# Mutating a minibinder against a BolA family transcriptional regulator

The surface covered by this binder consisted of one helix, the loop after it and an adjoining strand of a BolA family transcriptional regulator from Alphaproteobacteria. The 82-residue minibinder laid its first helix along the target helix and its third helix near the loop and strand.

Target sequence: MSAMAAAIETKLREAFAPQSLIVRDVSANHAGHAGARPGGQTHFEVEIACAAFNGLNRLAMHRAVMGQLDDEFAGTLHALNIKAKGVTED

Starting binder sequence: QMSPEARRAAIREGLFAALELNFRFDEDPGAVSEREMVRTLRKALAVASPAAIGAIINALSRRSRRRIRRIIRRNGIPIEFN

Predicted starting complex, target first:
């Protein structure tokens, strides 16, 4: 796991205590594209499910996640895909 | 000259305006003109990184992403997304 993926994971766990969190470095899937670099750390996917998102619409969930990642957006991150949802309670 | 607090607020305002507009476009493309999309994206790029704006667009349907890709290519806007 790259240093950027670890930083994203740490920040989102601290902010939301999610029931499910997956952070993937998917830069290898974009090798050869404009903006891609050998060695990766340019393209990431985040999947997050947490109770704090229950009742929020898509806009509110994305706003909450993006608000935690200011430093990453200022760094070498070139692309990010965010999949956020609440948690279905049984 | 802007204080650090005012700068952070300007970044959030620009980024969240882009977020709101793009999600509105995703729900109803006819509600957002190309001119409004371009203006909003350029305003966001003045204060926030292309990656942050790309994350907004990546949340949209494939159809909306395709439409936005054509708009940004036509207008020379340097944003990458899936």
């Amino acid at each position: 796991m790259s240093a950027m993926a670890a930083a994203i994971e740490t920040k989102l766990r601290e902010a939301f205590a999610p029931q499910s969190l997956i952070v993937r470095d998917v830069s290898a899937n974009h090798a050869g594209h404009a903006g891609a670099r050998p060695g990766g750390q340019t393209h990431f996917e985040v999947e997050i499910a947490c109770a704090a998102f229950n009742g929020l619409n898509r806009l509110a969930m994305h706003r909450a996640v993006m608000g935690q990642l200011d430093d990453e957006f200022a760094g070498t991150l070139h692309a990010l895909n965010i999949k956020a949802k609440g948690v279905t309670e049984d | 000259q802007m204080s650090p607090e005012a700068r952070r607020a300007a970044i959030r305002e620009g980024l969240f305006a882009a977020l709101e507009l793009n999600f509105r476009f995703d729900e109803d493309p006819g509600a957002v003109s190309e001119r409004e999309m371009v203006r909003t994206l350029r305003k966001a790029l003045a204060v926030a990184s292309p990656a942050a704006i790309g994350a907004i667009i990546n949340a949209l349907s494939r159809r909306s992403r395709r439409r936005i890709r054509r708009i940004i290519r036509r207008n020379g806007i340097p944003i990458e997304f899936n």

Nothing here was measured: the structures were predicted, and every binding outcome was inferred from them. Each mutant carried one new binder mutation and was compared with its parent, the best design so far, called the reference.

Mutant 1. The mutation p.Leu15Tyr replaced a first-helix leucine that rested against target Met66. In terms of predicted binding, it made the binder inferior to the reference. The mutant could not be placed reliably on the target, so its contacts were unknown; a larger ring with a polar tip may have fitted poorly beside the methionine.

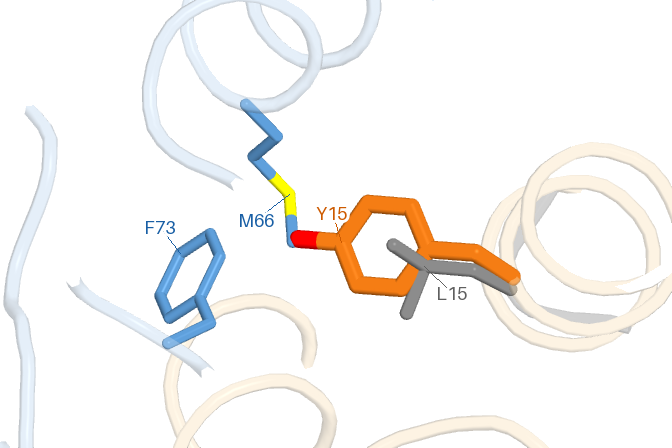
The p.Leu15Tyr mutant laid onto the earlier pose, with the old side chain gray, the new one orange, and target Met66 and Phe73 blue. In every panel, a dashed line is a polar contact in that particular model; the text counts only contacts that most of the models share.

Mutant 2. In the third helix, p.Ala51Gly removed the methyl group from a residue touching target Leu77 and His78. In this model, it appeared to leave the binder no better or worse at binding. Gly51 formed backbone-to-backbone hydrogen bonds with both residues, and the first helix gained contacts, but glycine's cost to helix stability may have offset these gains.

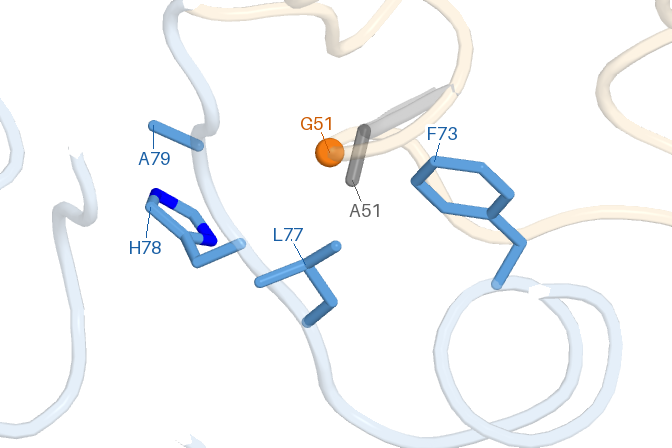
The site of p.Ala51Gly, with target Phe73, Leu77, His78 and Ala79.

Mutant 3. The charge reversal p.Arg12Glu changed a first-helix arginine that formed a salt bridge with target Asp70. The binder ended up with about the same predicted binding as before. Glu12 made no lasting target contact, suggesting that the bridge contributed little in this design.

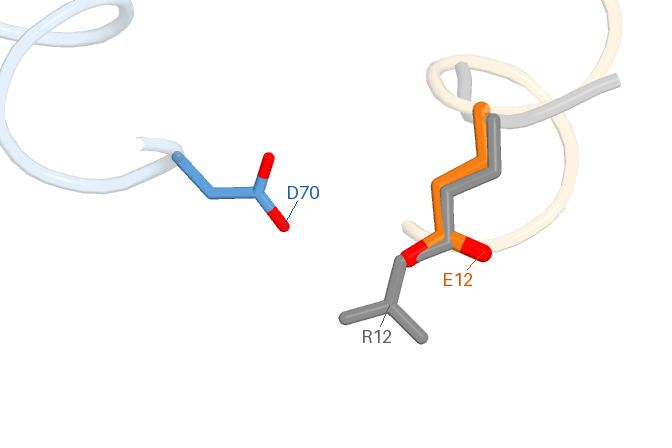
The site of p.Arg12Glu, with target Asp70.

Mutant 4. With p.Phe16Tyr, a hydroxyl was added to a first-helix ring lying against target Arg63. Computed binding was on par with the reference, which remained the starting design. Tyr16 still lay against that arginine, so the hydroxyl seemed tolerated but unhelpful in this pose.

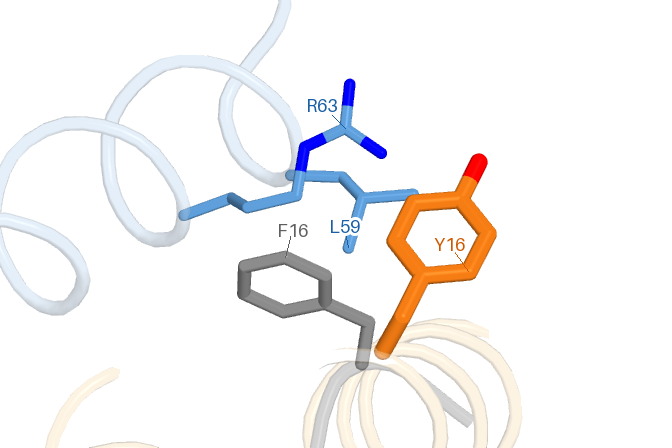
The site of p.Phe16Tyr, with target Leu59 and Arg63.

Mutant 5. The mutation p.Ala52Ser added a hydroxyl to a third-helix alanine touching target Phe73. In the model, it left the binder far better at binding, and this mutant became the reference. Ser52 hydrogen-bonded to the backbone of target His78 through both its own backbone and its side chain. The pose shifted: binder Arg7 and Arg8 reached target Ala74 and Asp70, respectively, while contacts with target Leu80 and the bond from binder Ser49 to target Phe73 were lost. A small hydroxyl probably suited the exposed backbone of the target loop and anchored the new arrangement.

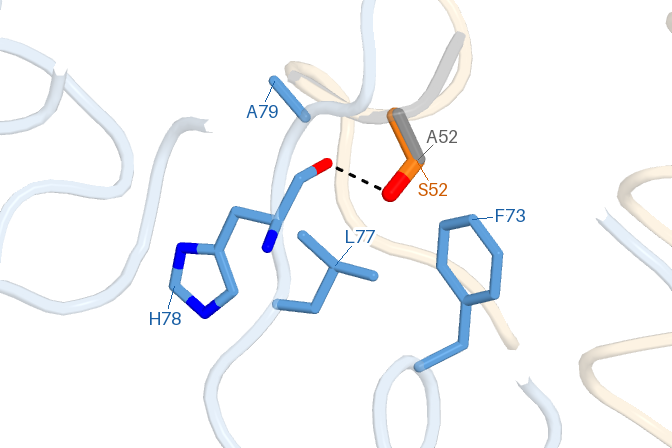
The site of p.Ala52Ser, with the old binder laid onto the new pose beside target Phe73, Leu77, His78 and Ala79.

Mutant 6. Further along the third helix, p.Ile56Leu reshaped a side chain that only grazed target Met66. The binder ended up with far worse predicted binding. Leu56 settled against the methionine and some contacts formed elsewhere, but binder Leu19, Phe16 and Ser49 lost their packing against target Met66, Gly67 and His78, respectively. Moving the branch point may have crowded the first helix out of position.

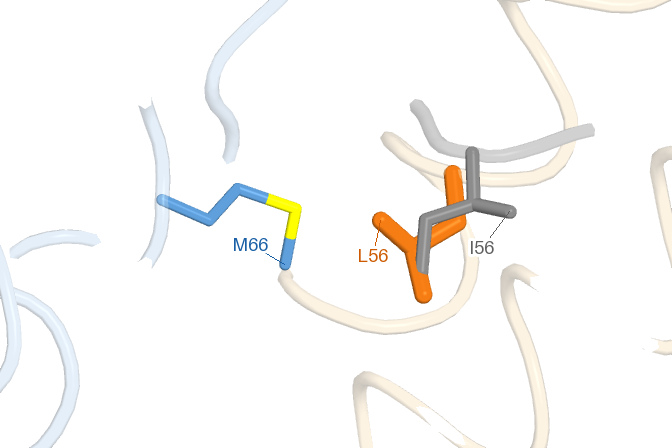
The site of p.Ile56Leu, with target Met66.

Mutant 7. In the first helix, p.Ile11Leu altered a residue nestled against target Phe73 and Ala74. For binding the target, the prediction was a binder far inferior to the reference. Leu11 kept only the phenylalanine contact, and binder Arg7 also lost its hold on target Ala74. Isoleucine's shape presumably helped seat this end of the helix.

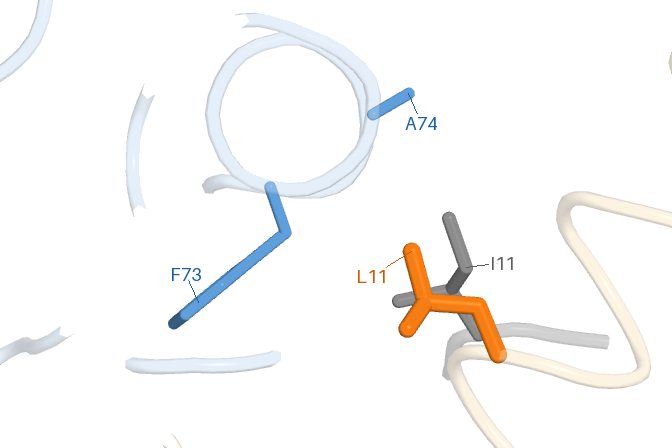
The site of p.Ile11Leu, with target Phe73 and Ala74.

Mutant 8. The mutation p.Arg7Leu replaced a first-helix arginine that touched target Ala74 and hydrogen-bonded to its backbone. As modelled, the binder appeared far worse at binding. Leu7 found no stable partner, the pose moved, and binder Arg8 lost its packing against the target. Leucine, shorter and without a side-chain hydrogen-bond donor, probably could not secure the end of the target helix.

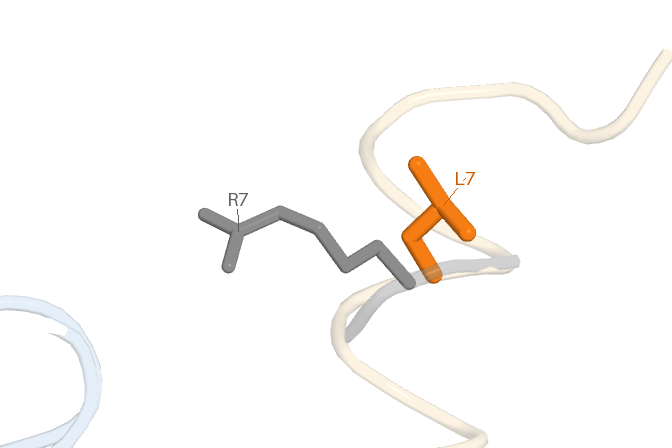
The site of p.Arg7Leu, with the old binder laid onto the new pose.

Mutant 9. With p.Leu15Pro, proline replaced the first-helix leucine that now touched both target Met66 and Phe73. Predicted binding ended up far worse. No trustworthy pose emerged. Proline likely disturbed the helix, and the earlier tyrosine result suggested that leucine's nonpolar fit mattered as well.

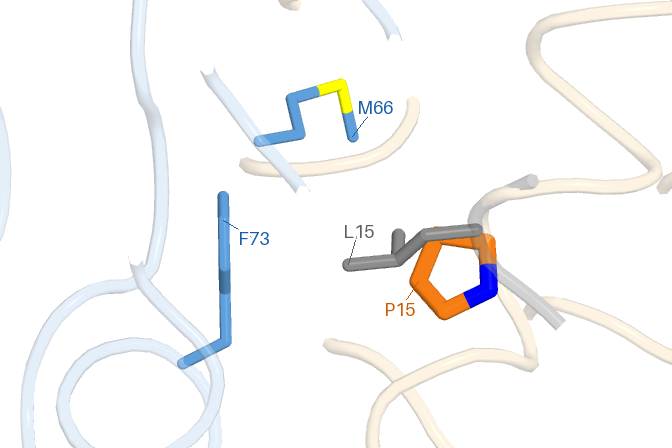
The p.Leu15Pro mutant laid onto the earlier pose, with target Met66 and Phe73.

Mutant 10. The mutation p.Phe16Tyr recurred, this time with the original ring touching target Arg63, Met66 and Gly67. In computed binding, it made the binder far inferior to the reference. Tyr16 retained only the arginine contact, and binder Ser49 let go of target His78. The shifted pose may have left less room for a hydroxyl, which would explain why a previously neutral mutation became costly.

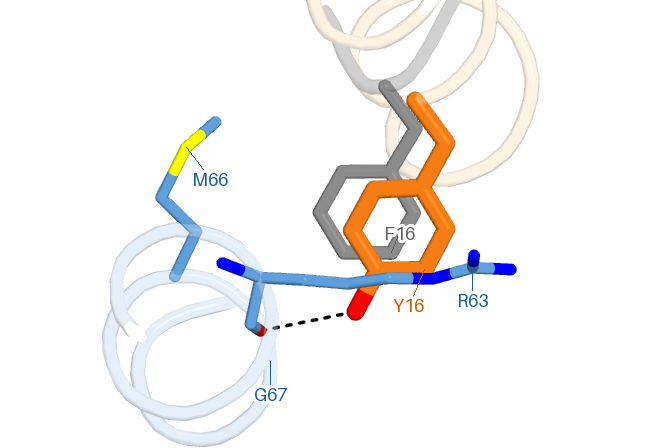
The site of p.Phe16Tyr, with target Arg63, Met66 and Gly67.

Mutant 11. In the loop after the third helix, p.Leu60Thr changed a leucine that brushed target Arg58. In this model, it left the binder far worse at binding. Thr60 had no persistent target contact, and the pose shifted, bringing the third helix against target Phe73 while detaching binder Arg7 from target Ala74. The faint original contact did not explain so large an effect.

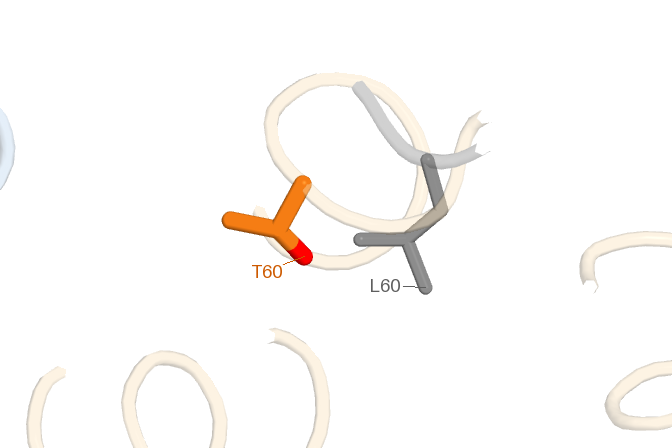
The site of p.Leu60Thr, with the old binder laid onto the new pose.

Mutant 12. The mutation p.Glu13Arg reversed the charge of a first-helix residue with no consistent target contact. The binder ended up with better predicted binding, and this mutant became the reference. Arg13 had no regular partner on the target either, so contacts did not explain the gain; longer-range electrostatics or an effect within the binder remained possible.

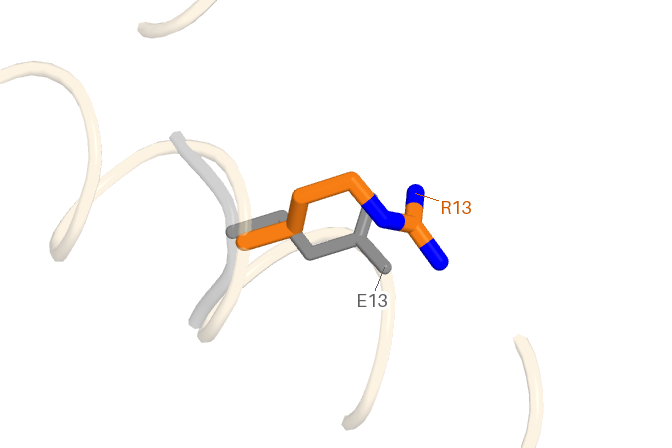
The site of p.Glu13Arg on the binder.

Mutant 13. In the loop before the third helix, p.Ser49Lys lengthened a residue lying against target His78. In terms of expected binding, it made the binder superior to the reference and was carried forward. Lys49 kept that contact and hydrogen-bonded to the backbone of target Phe73 and Gly75. Its long, amine-tipped chain probably reached carbonyls that serine could not in this pose.

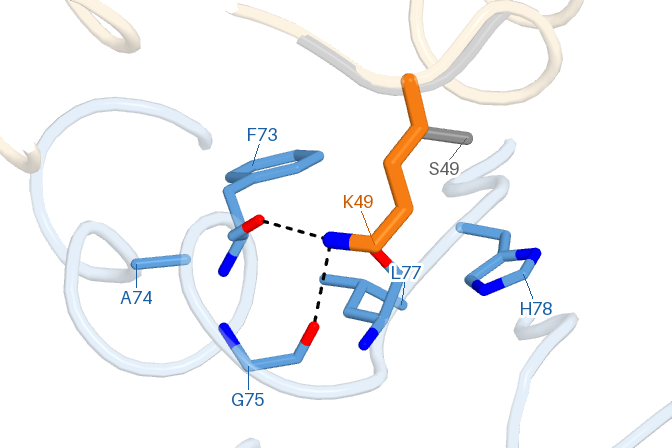
The site of p.Ser49Lys, with target Phe73, Gly75 and His78 among the residues drawn.

Mutant 14. With p.Ala51Asp, an acid replaced the third-helix alanine touching target His78. The model showed a binder no better or worse at binding, and the reference stood. Asp51 kept the contact and added a hydrogen bond to target His43, perhaps only repaying the cost of stripping water from its charge.

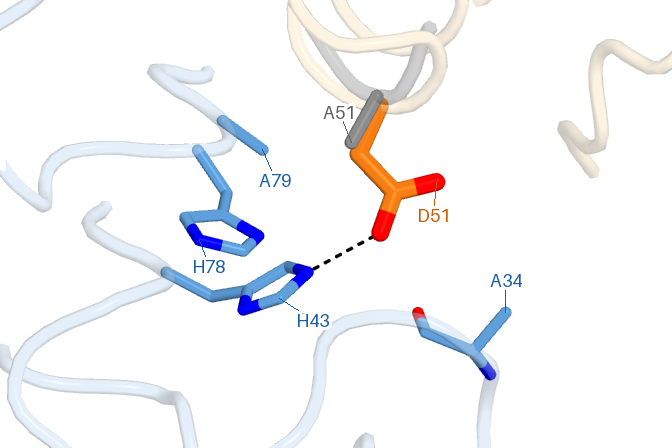
The site of p.Ala51Asp, with target Ala34, His43, His78 and Ala79.

Mutant 15. The mutation p.Arg8Phe replaced a first-helix arginine that lay against target Asp70 and Asp71 and formed a salt bridge with the latter. Computed binding ended up far worse. Phe8 touched both aspartates and target Ala74, but an uncharged ring was presumably a poor partner for this acidic patch.

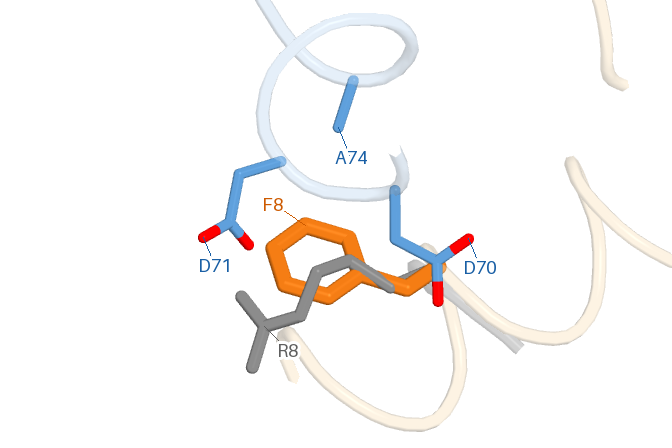
The site of p.Arg8Phe, with target Asp70, Asp71 and Ala74.

Mutant 16. The mutation p.Leu19Tyr enlarged a first-helix residue seated among target Leu59, His62, Arg63 and Met66. In predicted binding, it made the binder inferior to the reference. Of these partners, Tyr19 kept only His62 and Met66, and binder Ile56 lost contact with the methionine. The ring was probably too bulky for the hollow that leucine filled.

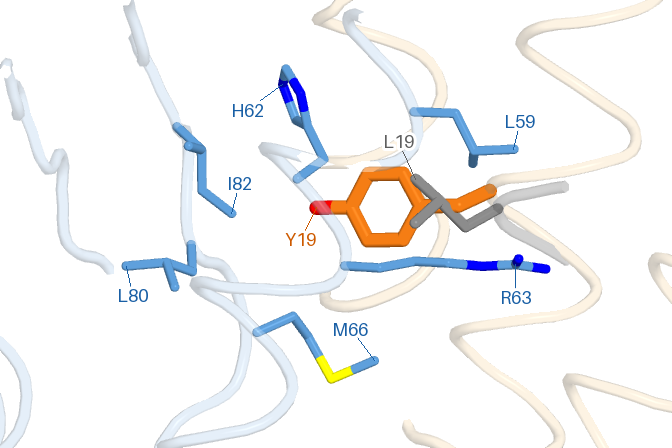
The site of p.Leu19Tyr, with target Leu59, His62, Arg63 and Met66 among the residues drawn.

The best design was mutant 13, which carried p.Glu13Arg/p.Ser49Lys/p.Ala52Ser and was predicted to bind far better than the starting binder.

Final binder sequence: QMSPEARRAAIRRGLFAALELNFRFDEDPGAVSEREMVRTLRKALAVAKPASIGAIINALSRRSRRRIRRIIRRNGIPIEFN

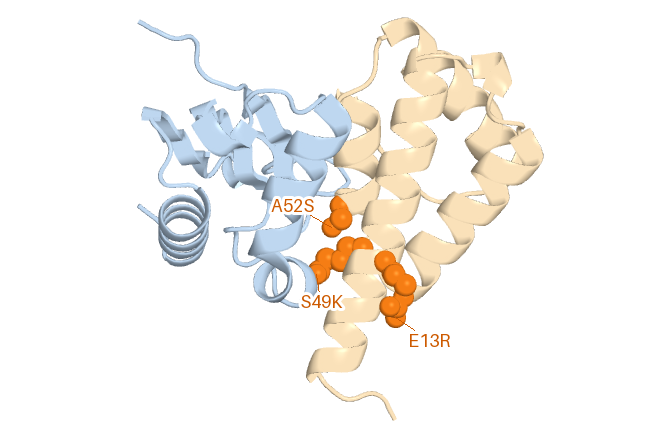
The whole final complex, with the target pale blue, the binder pale orange and the side chains that differ from the start as orange spheres.

Against this target, the predictions favored a closely fitted nonpolar core bordered by polar anchors. Binder Ile11, Leu15, Phe16, Leu19 and Ile56 formed that core along the target helix, together with Phe23, which was never varied. At the target loop and the helix end before it, the predictions favored side chains able to donate hydrogen bonds to backbone: a small serine at binder position 52 and the long Arg7 and Lys49. They also favored a positive Arg8 on the binder facing target Asp70 and Asp71 and, for unclear reasons, binder Arg13 and Leu60. Binder position 51 tolerated glycine and aspartate, and position 12 tolerated glutamate in the starting design. The changes to avoid, according to the predictions, were tyrosine or proline in the core, leucine in place of either interface isoleucine, and nonpolar replacements for binder Arg7 or Arg8.